Target, a PRC-barrel domain protein from Methanotorris: MKMPIRALFGRSIVGNLGSIIGTVEDIIIDEETGKVISLSVEPSPQSPIPPNDENYTLIPFKIVNAIKDVVVIDESKITKKV

Starting design, a 68-residue minibinder: PNEEEFLREKGYIRIRARMEEVRTEEEAEELKRLLRRLMAKPIQKGEDELSILIFTWLLEWVDEMAAN

In silico complex, binder last:
Amino acid sequence: MKMPIRALFGRSIVGNLGSIIGTVEDIIIDEETGKVISLSVEPSPQSPIPPNDENYTLIPFKIVNAIKDVVVIDESKITKKV
Amino acid sequence: PNEEEFLREKGYIRIRARMEEVRTEEEAEELKRLLRRLMAKPIQKGEDELSILIFTWLLEWVDEMAAN
């Protein structure tokens, strides 16, 4: 499946349980290994996972399940909200 | 620790910020060579289809920047 030419930056991020998380701000890459490490995120005010500290501005790439019209992450692998 | 300090300690780069710093065709070529080198590493090939798609998309975008 060919990725669209449109930029991934600004694409919506949703959780696999239906949560609206935010939008992709940047992509973090380890320059030694070439691995994509995480996505830098602009959090949604509607997010059930509040961006109150730096842990929610970076989403580990390992928990990304799919990149389609939206980015889908595995919510079960992030810090549980209050 | 803040996000910037964490990234510096790990040797990580923010690729959008790096791409937005490109001003010349020479800088674009250097960025493309970096991306191709990173993409060729064995860690990418065996386990991470999504990572490969991201690198392919990034290379296409840099090519479009250099063509303009």

The site centered on the target strand from Glu25 to Asp30, where binder Ile13 and Ile15 formed backbone hydrogen bonds with target Ile29 and Ile27, respectively. The binder's fourth helix covered an adjoining hydrophobic surface that included target Phe9, Val36, Phe61 and Ile67. All structures and outcomes were computed, and none was tested experimentally.

## Candidate 1

I13V/W61M altered binder Ile13, which lay against target Ile29 and Glu31, and binder Trp61, which touched target Phe9. The modelled interface was comparable, and the starting design was retained. Val13 lost the Glu31 contact but kept its backbone bond, while Met61 still reached Phe9, so the smaller side chains apparently sufficed.

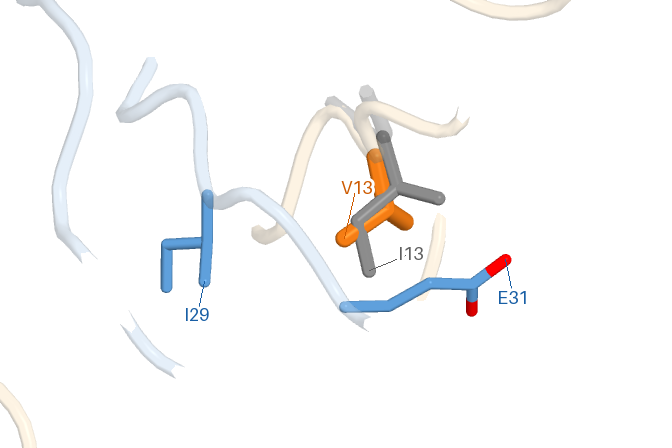
I13V is shown with the old side chain in gray, the new one in orange, and target Ile29 and Glu31 in blue. The close-ups each come from a single predicted structure, whose polar contacts are dashed; the text goes by what most predictions agree on, which may be fewer bonds.

## Candidate 2

In N2Y/R14K, binder Asn2 had grazed target Glu54, and binder Arg14 had rested on target Ile28. The calculation showed no preference, and the pair was set aside. Tyr2 found no lasting partner, whereas Lys14 touched target Asp26 and Ile28, plausibly standing in for arginine as another long, positive side chain.

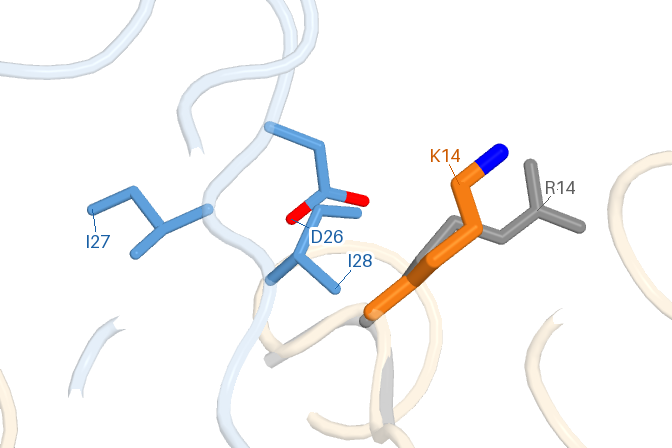
R14K is shown beside target Asp26, Ile27 and Ile28.

## Candidate 3

I13V/R16G/W61M combined the first pair with removal of the binder's Arg16 side chain, which had touched target Phe9 and Asp26 and bonded to the Glu25 backbone. Predicted stability was essentially unchanged, and nothing was carried forward. Gly16 kept the backbone hydrogen bond to Asp26, suggesting that the main chain mattered more here than the side chain.

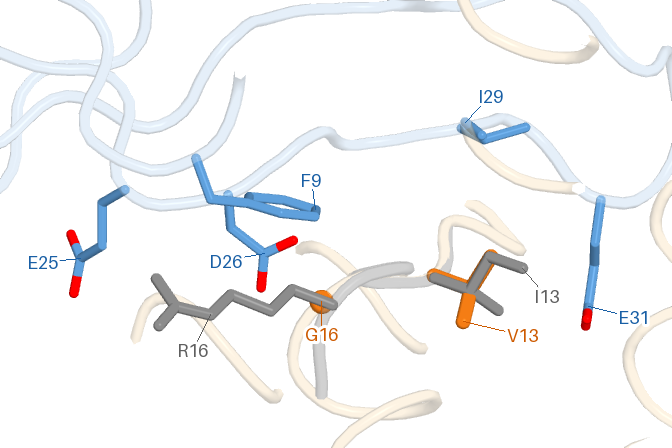
I13V and R16G are shown with target Phe9, Glu25, Asp26, Ile29 and Glu31.

## Candidate 4

N2P/L7G/E9A changed the binder's N-terminal region, where Leu7 touched target Ile28, Asn2 brushed target Glu54, and Glu9 had no steady partner. The candidate was neither favored nor disfavored and was not kept. None of the new residues held a target contact, which suggested that these positions contributed little.

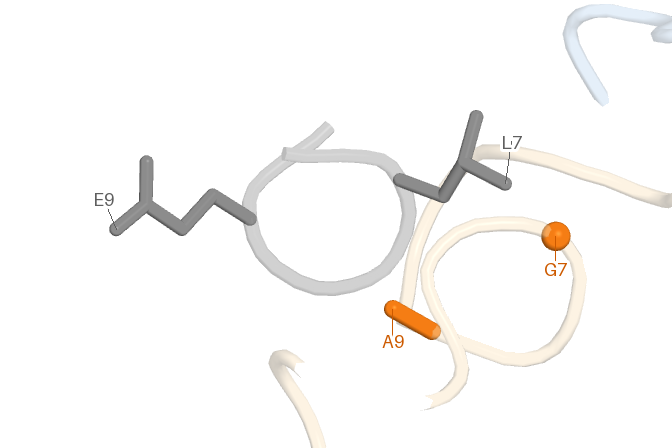
L7G and E9A are shown with the old binder laid onto the new pose and no target residue near enough to draw.

## Candidate 5

P42A/K45R/W57L replaced two binder residues without steady contacts, together with Trp57, which lay along target Arg6 to Phe9 and bonded to the backbone of target Ile5 and Arg6. The combination was predicted to stabilize the complex and became the best design so far.

Arg45 now rested on target Thr33, while Ala42 and Leu57 made only glancing contacts. Elsewhere, binder Leu53 and Leu58 reached target Ile67 and Phe9, respectively, and binder Arg14 formed a salt bridge with target Glu25. Removing the bulky indole may have let the helix settle differently, although no replacement was tested alone.

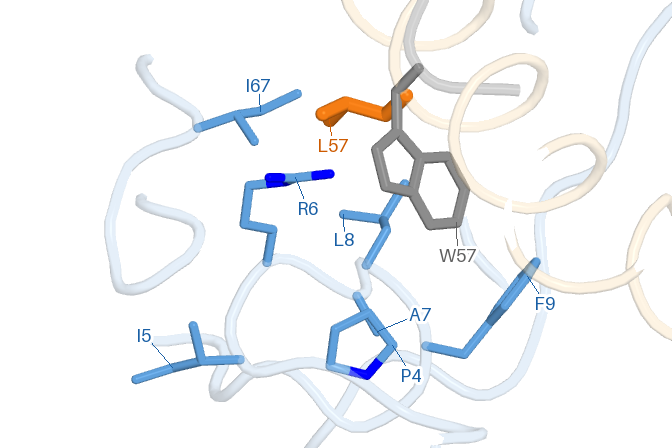
W57L is shown with target Pro4 through Phe9 and Ile67.

## Candidate 6

Before E3K/K41F, binder Glu3 skimmed target Glu54 and Leu58, and binder Lys41 touched target Thr33 and bonded to the Glu32 backbone. The modelled interface held level, and the pair was dropped. Lys3 bonded to target Ser40 and touched Tyr56, while Phe41 exchanged its hydrogen bond for packing, so gains and losses may have cancelled.

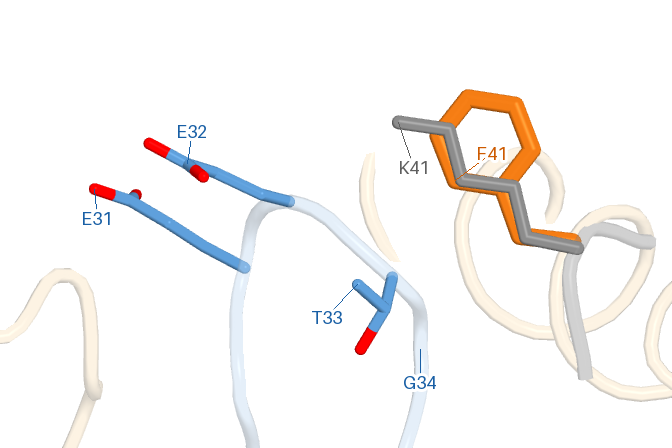
K41F is shown against target Glu31 through Gly34.

## Candidate 7

A17P/L58F replaced binder Ala17, whose backbone bonded to target Asp26, and binder Leu58, which touched target Phe9. The calculation was indifferent, leaving the best design so far in place. Proline, lacking an amide hydrogen, lost the bond, but Phe58 spread across target Leu8, Phe9 and Ile27, perhaps compensating.

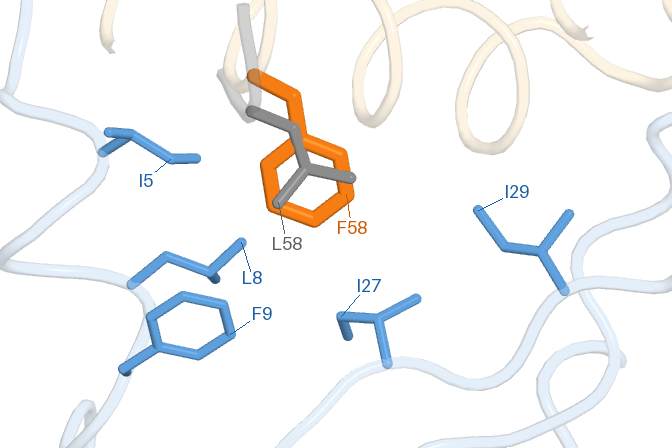
L58F is shown among target Ile5, Leu8, Phe9, Ile27 and Ile29.

## Candidate 8

E47A/L58Y altered binder Glu47, which rested on target Lys35, and binder Leu58 beside target Phe9. The modelled interface deteriorated, and both replacements were discarded. Ala47 scarcely reached Lys35, and Tyr58 met target Ile29 instead of Phe9. Since phenylalanine had been tolerated, the added hydroxyl may have suited this nonpolar patch poorly, though its effect was not isolated.

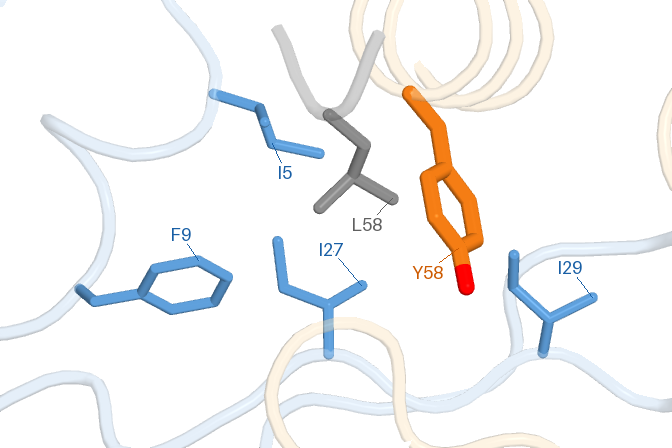
L58Y is shown with target Ile5, Phe9, Ile27 and Ile29.

## Candidate 9

Y12E/E47G/F55M changed binder Tyr12, on target Ile28, Asp30 and Ile37; binder Glu47, on target Lys35; and binder Phe55, on target Ile29, Gly34 and Val36. The calculation disfavored this candidate, and it was not kept. Glu12 lost Asp30, Gly47 had no partner, and Met55 kept only Ile29. Thinner hydrophobic coverage and an added negative charge near an acidic strand were both plausible causes.

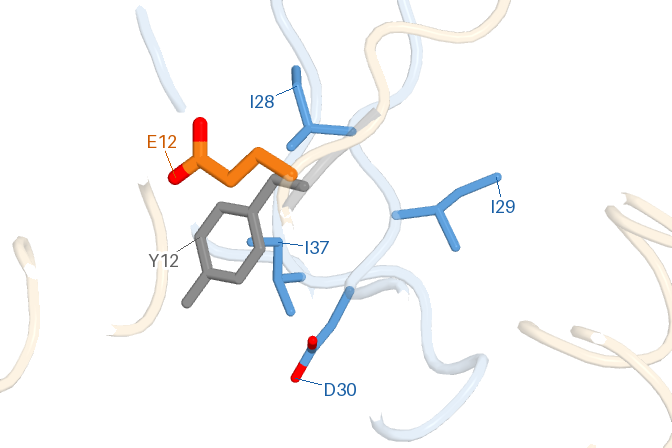
Y12E is shown with target Ile28, Ile29, Asp30 and Ile37.

## Candidate 10

In I15M/S51A/E64D, binder Ile15 had touched target Ile29 and bonded through its backbone to Asp26 and Ile27. Binder Ser51 had grazed target Val36 and Phe61, and binder Glu64 had grazed target Pro4. The set was predicted to destabilize the complex greatly and was rejected. Met15 kept the bonds, but Ala51 and Asp64 held no contacts, and the binder shifted, losing packing on target Glu31 and Thr33. The contacts did not reveal which replacement drove the shift.

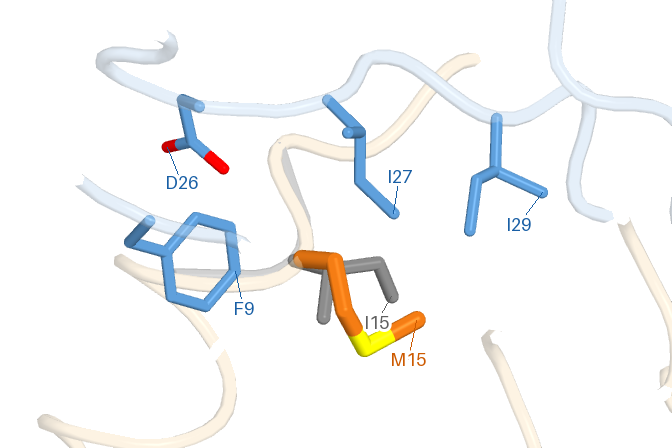
I15M is shown with target Phe9, Asp26, Ile27 and Ile29.

## Candidate 11

I13V/R14Y/W61M joined the first pair to a replacement of binder Arg14, which by now formed salt bridges with target Glu25 and Asp26 and rested on Ile28. The calculation strongly disfavored it and could not place the binder reliably. Because I13V/W61M had been neutral in the starting design, lost charge pairing was a possible cause, at least in this combination.

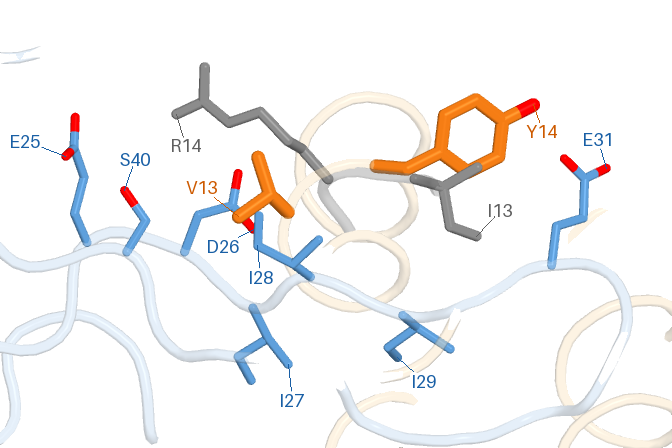
R14Y and I13V are laid onto the earlier design's pose, near target Glu25 through Ile29.

## Candidate 12

R16E/E47D/L50Y changed binder Arg16, beside target Phe9, Glu25 and Asp26; binder Glu47, on target Lys35; and binder Leu50, on target Phe61 and Val64 through Ile67. Predicted stability stayed about the same, and the set was not adopted. Tyr50 kept most of the packing, and a new salt bridge from Asp47 to Lys35 may have offset repulsion between Glu16 and Asp26.

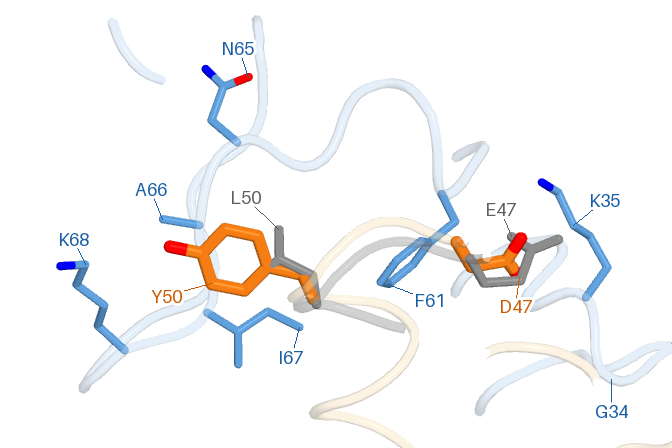
L50Y and E47D are shown with target Lys35, Phe61 and Asn65 through Lys68.

## Candidate 13

I15Y/K41F/I54V replaced binder Ile15, on target Ile29; binder Lys41, at target Glu32 and Thr33; and binder Ile54, among target Ile27, Val36, Phe61 and Ile67. It was predicted to destabilize the complex and was discarded. Tyr15 kept its backbone bonds, but Phe41 lost the Glu32 bond and Val54 lost Ile67. As K41F had been tolerated earlier, a bulky ring at position 15 or a shorter side chain at 54 seemed the likelier cause.

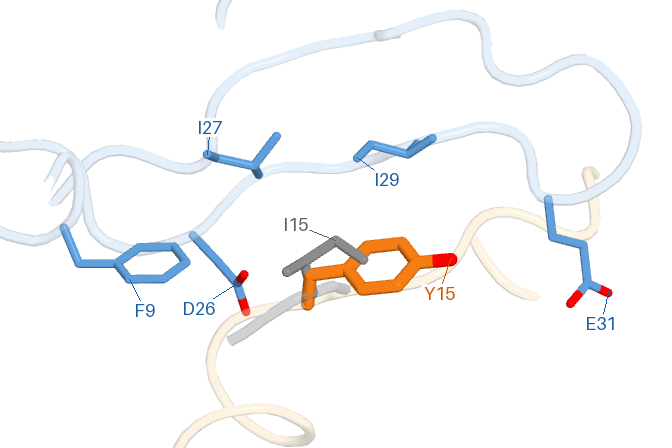
I15Y is shown with target Phe9, Asp26, Ile27, Ile29 and Glu31.

## Candidate 14

Y12A/N68F removed the binder ring covering target Ile28, Asp30 and Ile37 and changed the binder's terminal Asn68, which had no steady contact. The modelled interface neither improved nor deteriorated, and the pair was left behind. Ala12 only brushed the strand and Phe68 found no partner, suggesting that loss of this ring alone did not explain candidate 9.

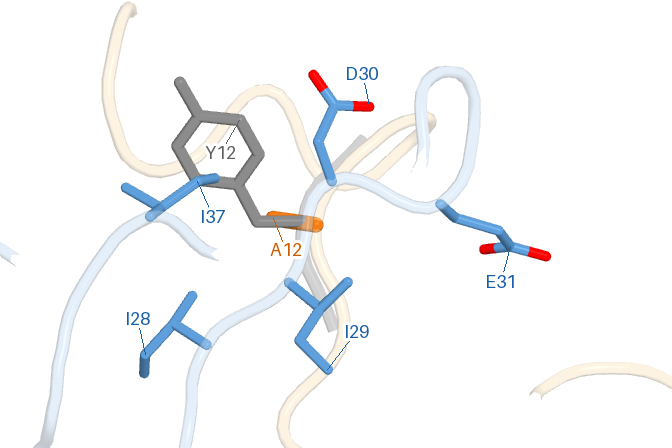
Y12A is shown with target Ile28 through Glu31 and Ile37.

## Candidate 15

I13R/R14Y altered binder Ile13, against target Ile29 and Glu31, and binder Arg14, paired with target Glu25 and Asp26. The modelled interface deteriorated sharply, with no dependable pose from which to read contacts. As in candidate 11, changing both neighbors together may have disturbed pairing with the target strand.

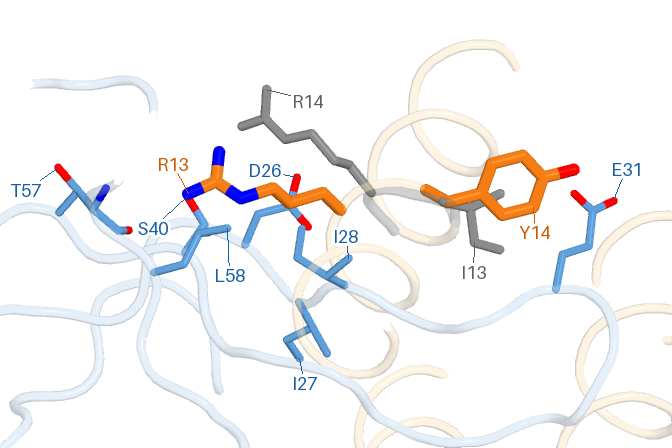
R14Y and I13R are laid onto the earlier design's pose, near target Asp26, Ile27, Ile28 and Glu31.

## Candidate 16

In I15M/M19F, the side chain of binder Ile15 had touched target Ile29, and that of binder Met19 had touched target Phe9. The calculation favored the pair, which became the best design so far. Met15 kept both backbone bonds while reaching target Phe9, Ile27 and Ile29, and Phe19 lay against Phe9. Binder Lys41 also gained a bond to the backbone of target Glu31.

A flexible methionine and an aromatic ring may together have covered this patch more fully. Given candidate 10, however, I15M could not be credited alone.

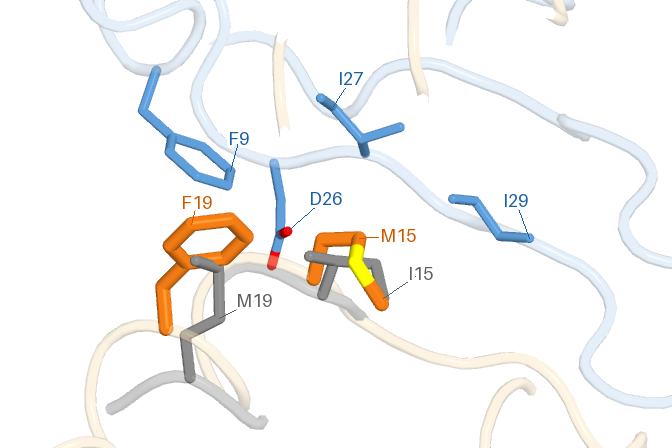
I15M and M19F are shown with target Phe9, Asp26, Ile27 and Ile29.

## Candidate 17

E5R/I13V changed binder Glu5, which had no steady partner, and binder Ile13, whose side chain now touched only target Glu31. No appreciable change in stability was predicted, and neither replacement was kept. Arg5 stayed uninvolved, while Val13 touched target Ile29 and preserved the backbone bond to it, probably this position's main role.

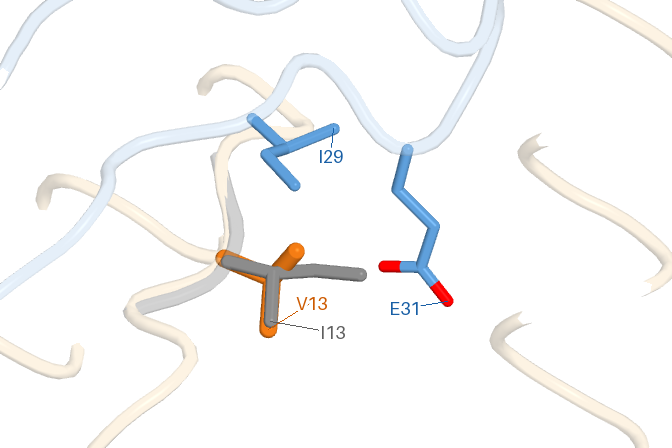
I13V is shown beside target Ile29 and Glu31.

## Candidate 18

R14Y/W61M replaced binder Arg14, paired with target Asp26 and resting on Ile28, and binder Trp61, now on target Ile5 and Ala7. The calculation rated it level with the best design so far, which was retained. Tyr14 kept Ile28 without the salt bridge, and Met61 touched target Ala7, Leu8 and Phe9. Arginine was thus dispensable here, perhaps because Ile13 was intact or because Met15 and Phe19 supported the pose.

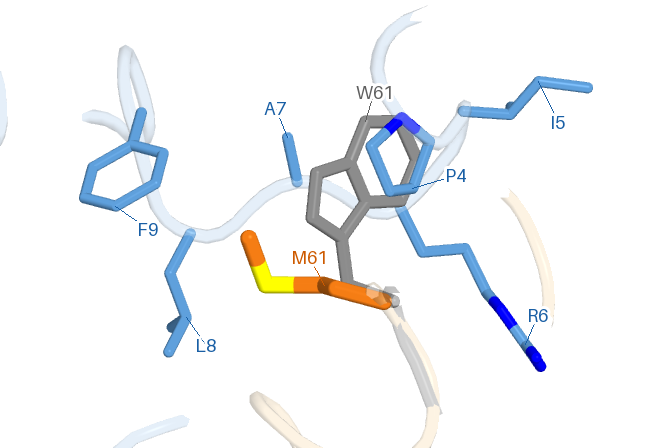
W61M is shown beside target Pro4 through Phe9.

## Final design

The best design overall was candidate 16, carrying I15M/M19F/P42A/K45R/W57L: PNEEEFLREKGYIRMRARFEEVRTEEEAEELKRLLRRLMAKAIQRGEDELSILIFTLLLEWVDEMAAN

It was strongly favored over the starting design, although confidence in its predicted interface was moderate.

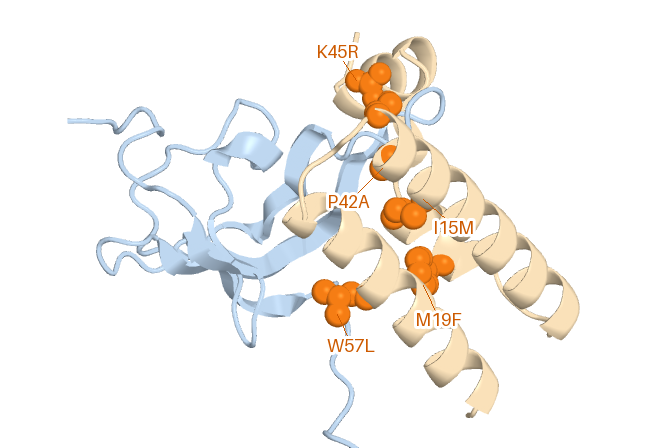
The final complex is shown with the target in pale blue, the binder in pale orange, and side chains that differ from the start as orange spheres.

The predictions favored a binder whose backbone paired with target Glu31, Ile29 and Ile27 through positions 11, 13 and 15, with hydrophobic packing alongside. Binder Met15 and Phe19 covered target Phe9, assisted by leucine at 58, where phenylalanine was also tolerated. Nonpolar binder Leu50, Leu53, Ile54 and Phe55 covered the surface around target Val36, Phe61 and Ile67, with leucine at 57 accompanying this arrangement. The long side chains of binder Lys41 and Arg45 met the target loop around Thr33.

Isoleucine or valine suited binder position 13, and arginine or lysine was the safer choice at 14, whereas the side chains at 7, 12 and 16 could be trimmed. The calculations argued against pairing Tyr14 with a replacement at 13, and against I15M/S51A/E64D as a set. They also cautioned against Glu12, Tyr15, Val54, Met55, Tyr58 and alanine or glycine at 47 in the binder, though each was seen only alongside other replacements.